# Substitutions in a minibinder against a Mycobacterium NmrA-like protein

The target is an NmrA-like domain-containing protein from Mycobacterium.

Target sequence: MALSVVGAQVMPDSGYNTAKAAQENLIKNSGRPYSIVRATPFYEFALGLADSATDGDVVRLPPALFRPIAADDVATAVARAAVARPTNAVLEIAGPEAMGMDDFVRLGLAANGDQRRVVTDAQAPYFGAVIDDHTLAPDETATIFATRYSDWIDADSSRRI

Starting minibinder sequence: GEEREERREEVFEFFDELKAVFLELLSEIVQRSESVDEAERLLEAAVEILRRRARDWDEFGGSADRLVDMMERLLLRKIREVLAAR

This is the structural model for those sequences.
Amino acid sequence: MALSVVGAQVMPDSGYNTAKAAQENLIKNSGRPYSIVRATPFYEFALGLADSATDGDVVRLPPALFRPIAADDVATAVARAAVARPTNAVLEIAGPEAMGMDDFVRLGLAANGDQRRVVTDAQAPYFGAVIDDHTLAPDETATIFATRYSDWIDADSSRRI
Amino acid sequence: GEEREERREEVFEFFDELKAVFLELLSEIVQRSESVDEAERLLEAAVEILRRRARDWDEFGGSADRLVDMMERLLLRKIREVLAAR
Repeated sequence: MALSVVGAQVMPDSGYNTAKAAQENLIKNSGRPYSIVRATPFYEFALGLADSATDGDVVRLPPALFRPIAADDVATAVARAAVARPTNAVLEIAGPEAMGMDDFVRLGLAANGDQRRVVTDAQAPYFGAVIDDHTLAPDETATIFATRYSDWIDADSSRRI
Repeated sequence: GEEREERREEVFEFFDELKAVFLELLSEIVQRSESVDEAERLLEAAVEILRRRARDWDEFGGSADRLVDMMERLLLRKIREVLAAR
């Protein structure tokens, strides 16, 4: 079983995502049984994403829609795949809510008392790539997990420290 | 100051990759372990190694330790859930 990221195959300008796409191809071509889980970005990613996009007191992020997911739900999917028979396929997993990446970080900063101002910029890079509403969209067969961002935020105050 | 800000992007990418490494570790432990006790011993050994690597990158006051602690707790919970369900 290997963990990959949703959108890896469609971001050629992103070194990180290109490396993930290459890993998937090596696994698929290995001749060995495999399972690949592609996850959307984690809820736990919000503050780190803000830090990477910060210039002074301003955070510049795109409004591109994506479906972030709780790391606990990803761990569930990974553990299930690890004990199951290899599928020789890719399973995409995602959270229950589509939201703009800018709004995702606004909510994450607010929940942590962080005063940085998020400015929406459709051209702001994500791991070096310009993204739109389709770049990080999971495929139609993706398994959708149930943990909502607001519920995760409320439950996670001690875990994020 | 400014040097710490410029390096934030590199540290962020490393910590994000570290999360992925932990989740792939979960897969390996669950596949190899016959019992919760065996899985916990494997996790402890791997966490010690990963914590040292994460500290080599931590310029922001213990963020590496907090990330490793969070991931260890998550993995331990999932190990127990999965192996108990067998």

Every structure here is predicted, and every effect on binding is a computed judgment from a model's scoring of the interface, not a measurement.

## Trial 1: D16I

D16I is superior to the starting design by the score. In the binder's first helix, D16 hydrogen-bonds to target Y16 and lies against F45. Isoleucine gives up that bond but touches the target's Y16, F45 and F127, while binder E17 gains a hydrogen bond to target Y16 and a salt bridge to target K20. A hydrocarbon side chain probably suits this aromatic patch better than a carboxylate, which is costly to strip of water. D16I is carried forward.

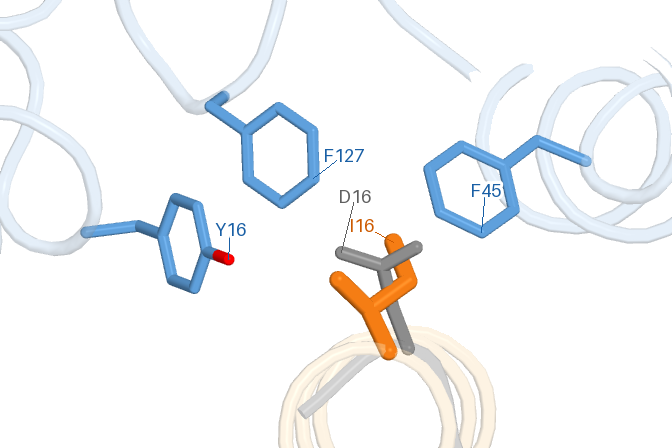
D16I beside target Y16, F45 and F127, with the old side chain gray, the new one orange and target residues blue. Throughout, dashed lines are the polar contacts of just the one model drawn; the description keeps to bonds found in a majority of the models.

## Trial 2: E13Y+R77Y

By the score, E13Y+R77Y is far inferior to the best design so far. Beforehand, binder E13 rests against target F127, and binder R77, in the third helix, forms a salt bridge with target D72. The variant cannot be placed reliably on the target, so its new contacts are unknown. Losing the charge pair or adding a bulky ring could be responsible, but neither substitution can be singled out. Both are dropped.

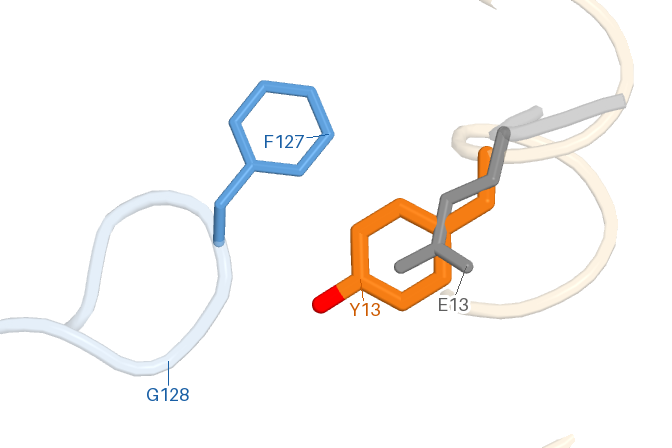
E13Y with target F127 and G128.

## Trial 3: L23F+V82N

L23F+V82N comes out inferior by the score and is discarded. Binder L23 sits among the target's hydrophobic L3, F42, V74 and A75, and phenylalanine keeps these partners while adding V78. In the third helix, binder V82 only grazes target A79 and V83, and asparagine grazes just A79. Meanwhile, binder E24 loses its hold on target L3, and binder E17 its hydrogen bond to target Y16. The larger ring may nudge the first helix out of place, though the asparagine could also contribute.

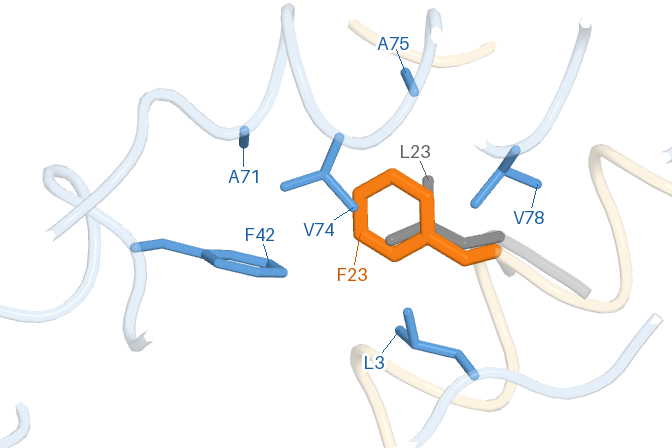
L23F among target L3, F42, A71, V74, A75 and V78.

## Trial 4: S27A

The score rates S27A superior. Serine and alanine at this first-helix position both touch target M1. Nearby, binder V30 gains contact with target V83, while binder Q31 loses its hydrogen bond to the backbone of target A82. These shifts do not clearly explain the gain, but alanine favors helices and has no hydroxyl to bury against methionine. S27A joins D16I in the best design so far.

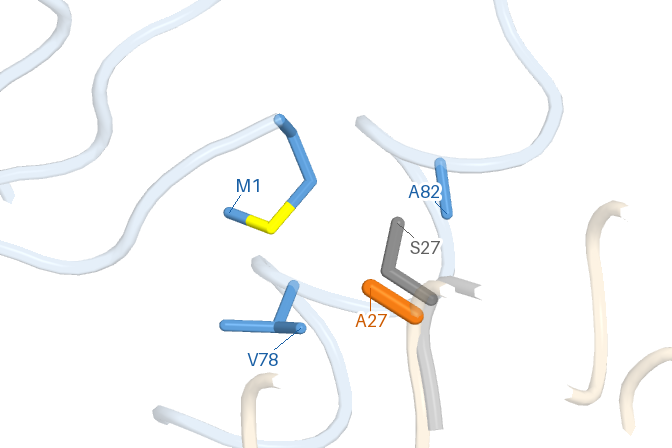
S27A near target M1, V78 and A82.

## Trial 5: F12W

F12W is inferior by the score, so phenylalanine stays. Both rings contact the target's F45, G48, L49, S52 and F127. Tryptophan thus finds no new partner, and farther along the helix binder K19 loses target F42 and binder L23 loses target V74. Phenylalanine may already fill this site, so that extra bulk disturbs the helix's fit.

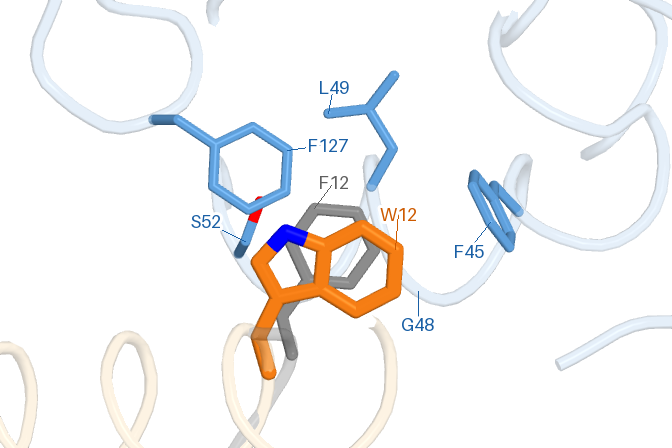
F12W with target F45, G48, L49, S52 and F127.

## Trial 6: M70L+L74Q

M70L+L74Q is about level with the best design so far by the score. In the binder's third helix, M70 touches target E44, and L74 touches target A71 and A75. Neither replacement keeps a consistent contact, and binder E17 also loses target Y16 and K20. New contacts may compensate: binder R8 meets target T54, and binder L26 and V82 meet target A79. The pair is not retained.

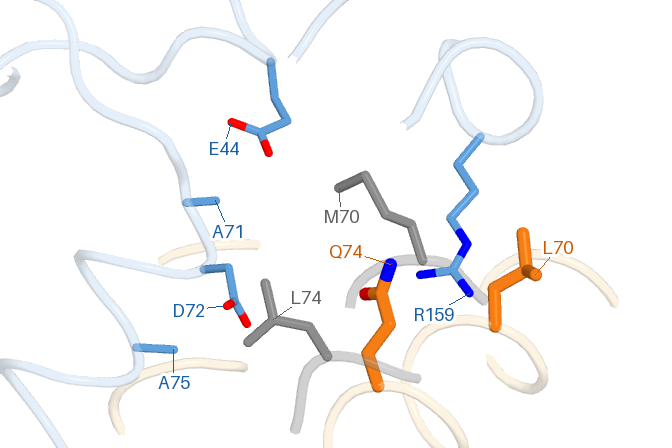
M70L and L74Q near target E44, A71, D72, A75 and R159.

## Trial 7: E24A

With E24A, the design is far inferior by the score. Binder E24 lies against target L3, in a strand, and hydrogen-bonds to its backbone. Alanine does neither, and binder E17's bonds to target Y16 and K20 also disappear. Added contacts from binder L26 and V82 to target A79 and V83 do not make up the loss. The glutamate is kept, and it likely anchors the helix to the strand.

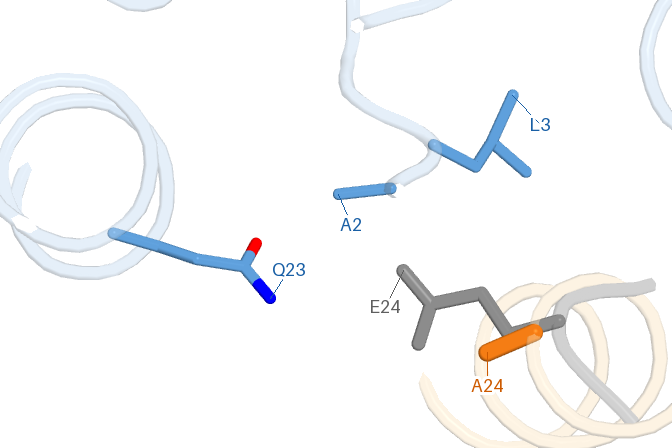
E24A beside target A2, L3 and Q23.

## Trial 8: A20M

A20M proves superior by the score. Binder A20 only brushes target L3 and K20, whereas methionine settles against L3 and S4 on the target's strand. Its long, flexible, nonpolar side chain plausibly fills space that alanine leaves empty. A20M is added to D16I+S27A.

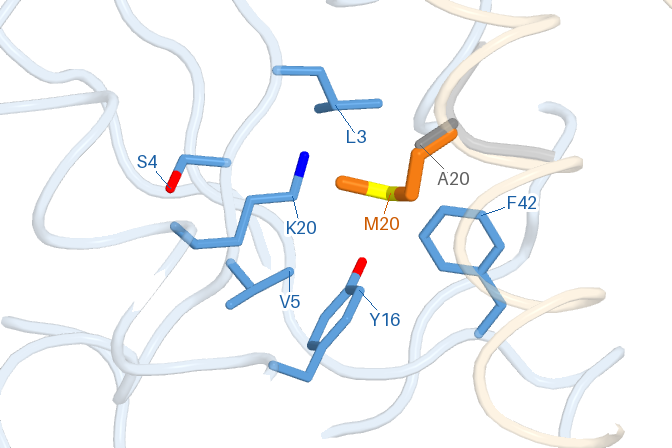
A20M with target L3, S4, V5, Y16, K20 and F42.

## Trial 9: E5L

E5L leaves the score essentially unchanged. Near the start of the first helix, binder E5 has no lasting partner, and leucine only skims target S52 and T54. A hydrophobic group seems to gain little at this polar rim, and the substitution is not adopted.

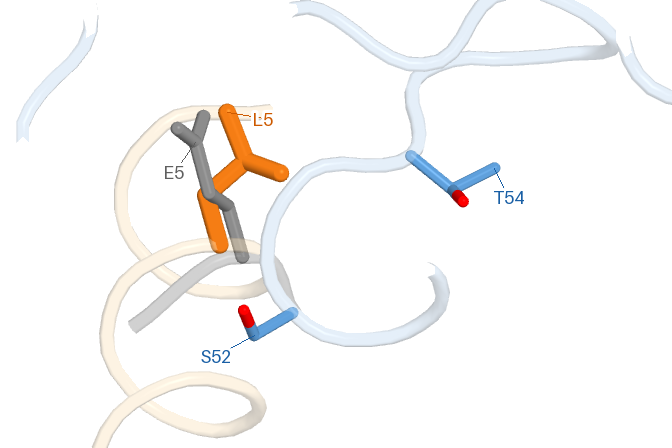
E5L near target S52 and T54.

## Trial 10: F12H

The score marks F12H as far inferior. Binder F12 contacts target G48, L49, S52 and F127 in the best design so far, but histidine touches only D51. Binder R8, E17 and K19 lose interactions too, despite gains for binder M20 and E24. A smaller, more polar ring apparently cannot occupy this largely nonpolar site. Together with F12W, this suggests that both size and hydrophobicity matter, and F12 remains.

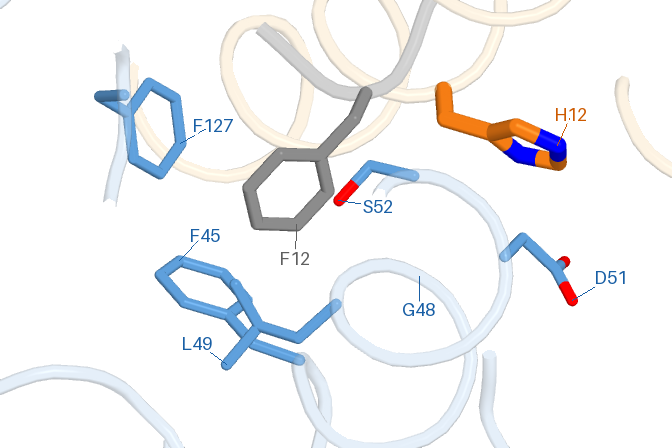
F12H with target F45, G48, L49, D51, S52 and F127.

## Trial 11: L26Q

L26Q is far inferior by the score and is set aside. In the first helix, binder L26 rests on target A75. Glutamine hydrogen-bonds to that residue's backbone and touches target A79, which looks like a gain. However, a polar amide probably pays more to leave water for this alanine-rich helix face than the bond returns.

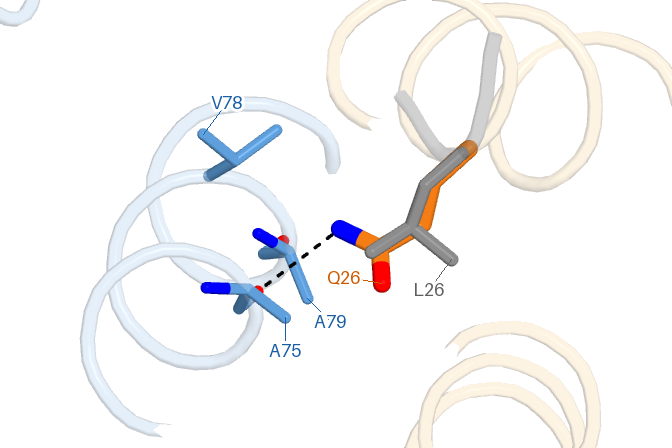
L26Q against target A75, V78 and A79.

## Trial 12: Q31P+K78T

Judged by the score, Q31P+K78T is far inferior. Binder Q31 has only slight contact with target A82, but binder K78 forms a salt bridge with target D72, hydrogen-bonds to T76 and lies against A75. The variant yields no trustworthy bound arrangement. Proline could distort the first helix, and threonine lacks lysine's reach and charge, so either may be at fault. Neither is kept.

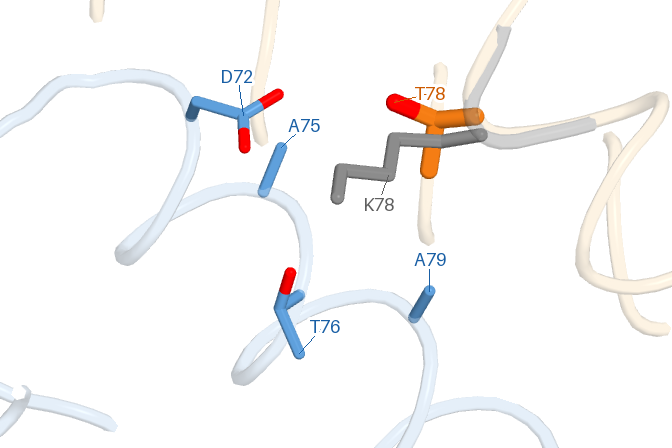
K78T, with the variant overlaid on the earlier design's pose, near target D72, A75, T76 and A79.

## Trial 13: L23V

L23V turns out far inferior by the score. Like leucine, valine touches target L3, F42 and V74, but it trades A75 for V78. Binder E17 loses its salt bridge to target K20, while binder K19, M20 and M70 gain contacts. The contacts alone do not explain so large a drop, though valine is shorter and less suited to helices. With L23F+V82N also inferior, the site may need leucine's particular shape, and L23 stays.

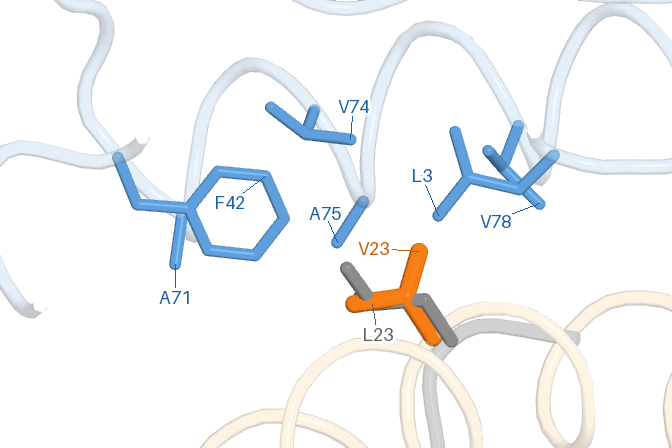
L23V among target L3, F42, A71, V74, A75 and V78.

## Trial 14: K19A+V30L

By the score, K19A+V30L is superior. Binder K19 touches target F42 and F45, and alanine keeps only F45. At binder position 30, leucine contacts target A79 where valine contacted V83. Binder F12 regains target F45, while binder R8 loses a hydrogen bond to the backbone of target T54. Removing a charge beside aromatic rings could help, as could leucine's reach and helix preference, but their shares cannot be separated. Both are carried forward.

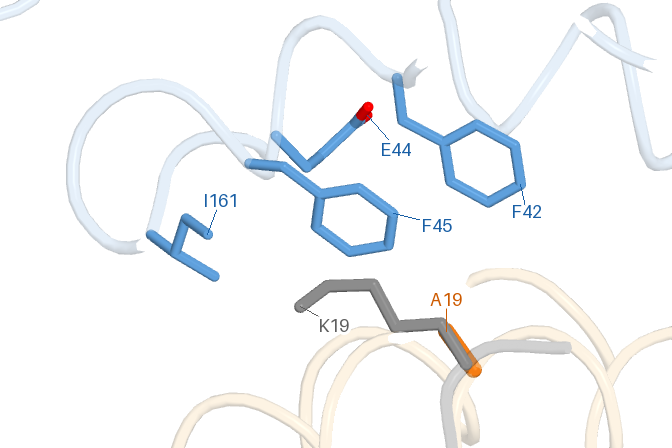
K19A near target F42, E44, F45 and I161.

## Trial 15: E13Q

E13Q is roughly equivalent by the score and is not taken up. Binder E13 touches target F127, and glutamine keeps that contact while adding target Y16. The negative charge therefore seems dispensable when the side chain's shape is preserved.

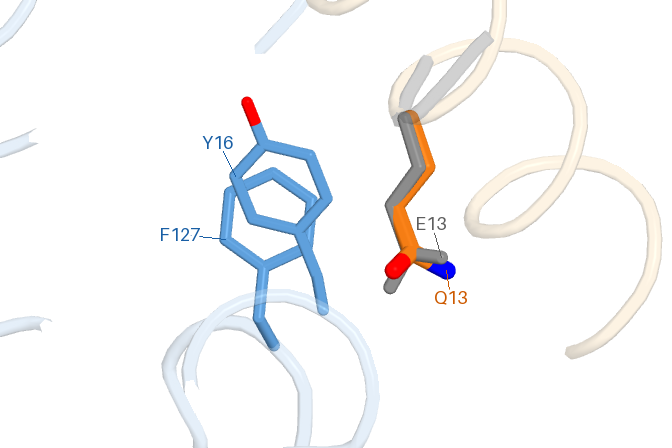
E13Q beside target Y16 and F127.

## The resulting design

The best design overall carries D16I+K19A+A20M+S27A+V30L, all in the first helix. It is far superior to the start by the score, and its interface is predicted with confidence.

Final sequence: GEEREERREEVFEFFIELAMVFLELLAEILQRSESVDEAERLLEAAVEILRRRARDWDEFGGSADRLVDMMERLLLRKIREVLAAR

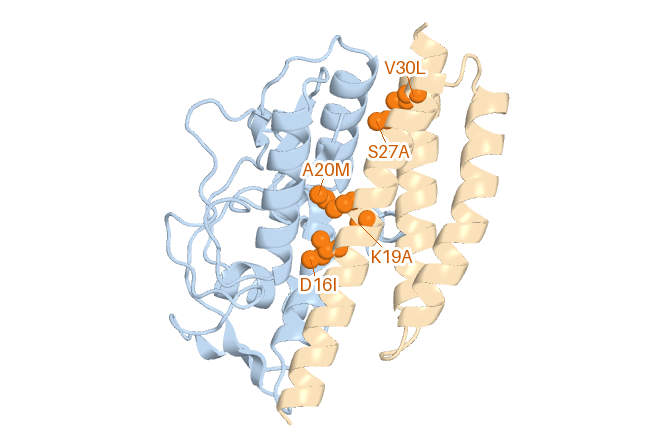
The whole final complex, with the target pale blue, the binder pale orange and the side chains that differ from the start as orange spheres.

## What this target wants from a binder

The predictions favor a first helix with a closely fitted nonpolar face. At the target's aromatic patch around F45 and F127, they prefer phenylalanine at binder position 12 and isoleucine at 16. Along target M1, L3 and S4, they prefer methionine at binder 20 and alanine at 27. Leucines at binder 23 and 26 suit the surface around target A75, and binder A19 and L30 are favored as a pair.

The favored designs also keep polar anchors: binder E24 to the backbone of target L3, binder E17 to target Y16 and K20, and binder R77 and K78 to target D72. Of these, only E24 is tested alone.

The predictions argue against resizing binder residues 12 or 23, placing polar groups at 12 or 26, and trimming E24. They also disfavor both pairs that remove a salt bridge to target D72, while the changes tried at binder 5, 70 and 74, and glutamine at 13, make little difference. An added contact or hydrogen bond does not by itself bring better predicted binding, and the side chain's fit to its surroundings appears to matter more.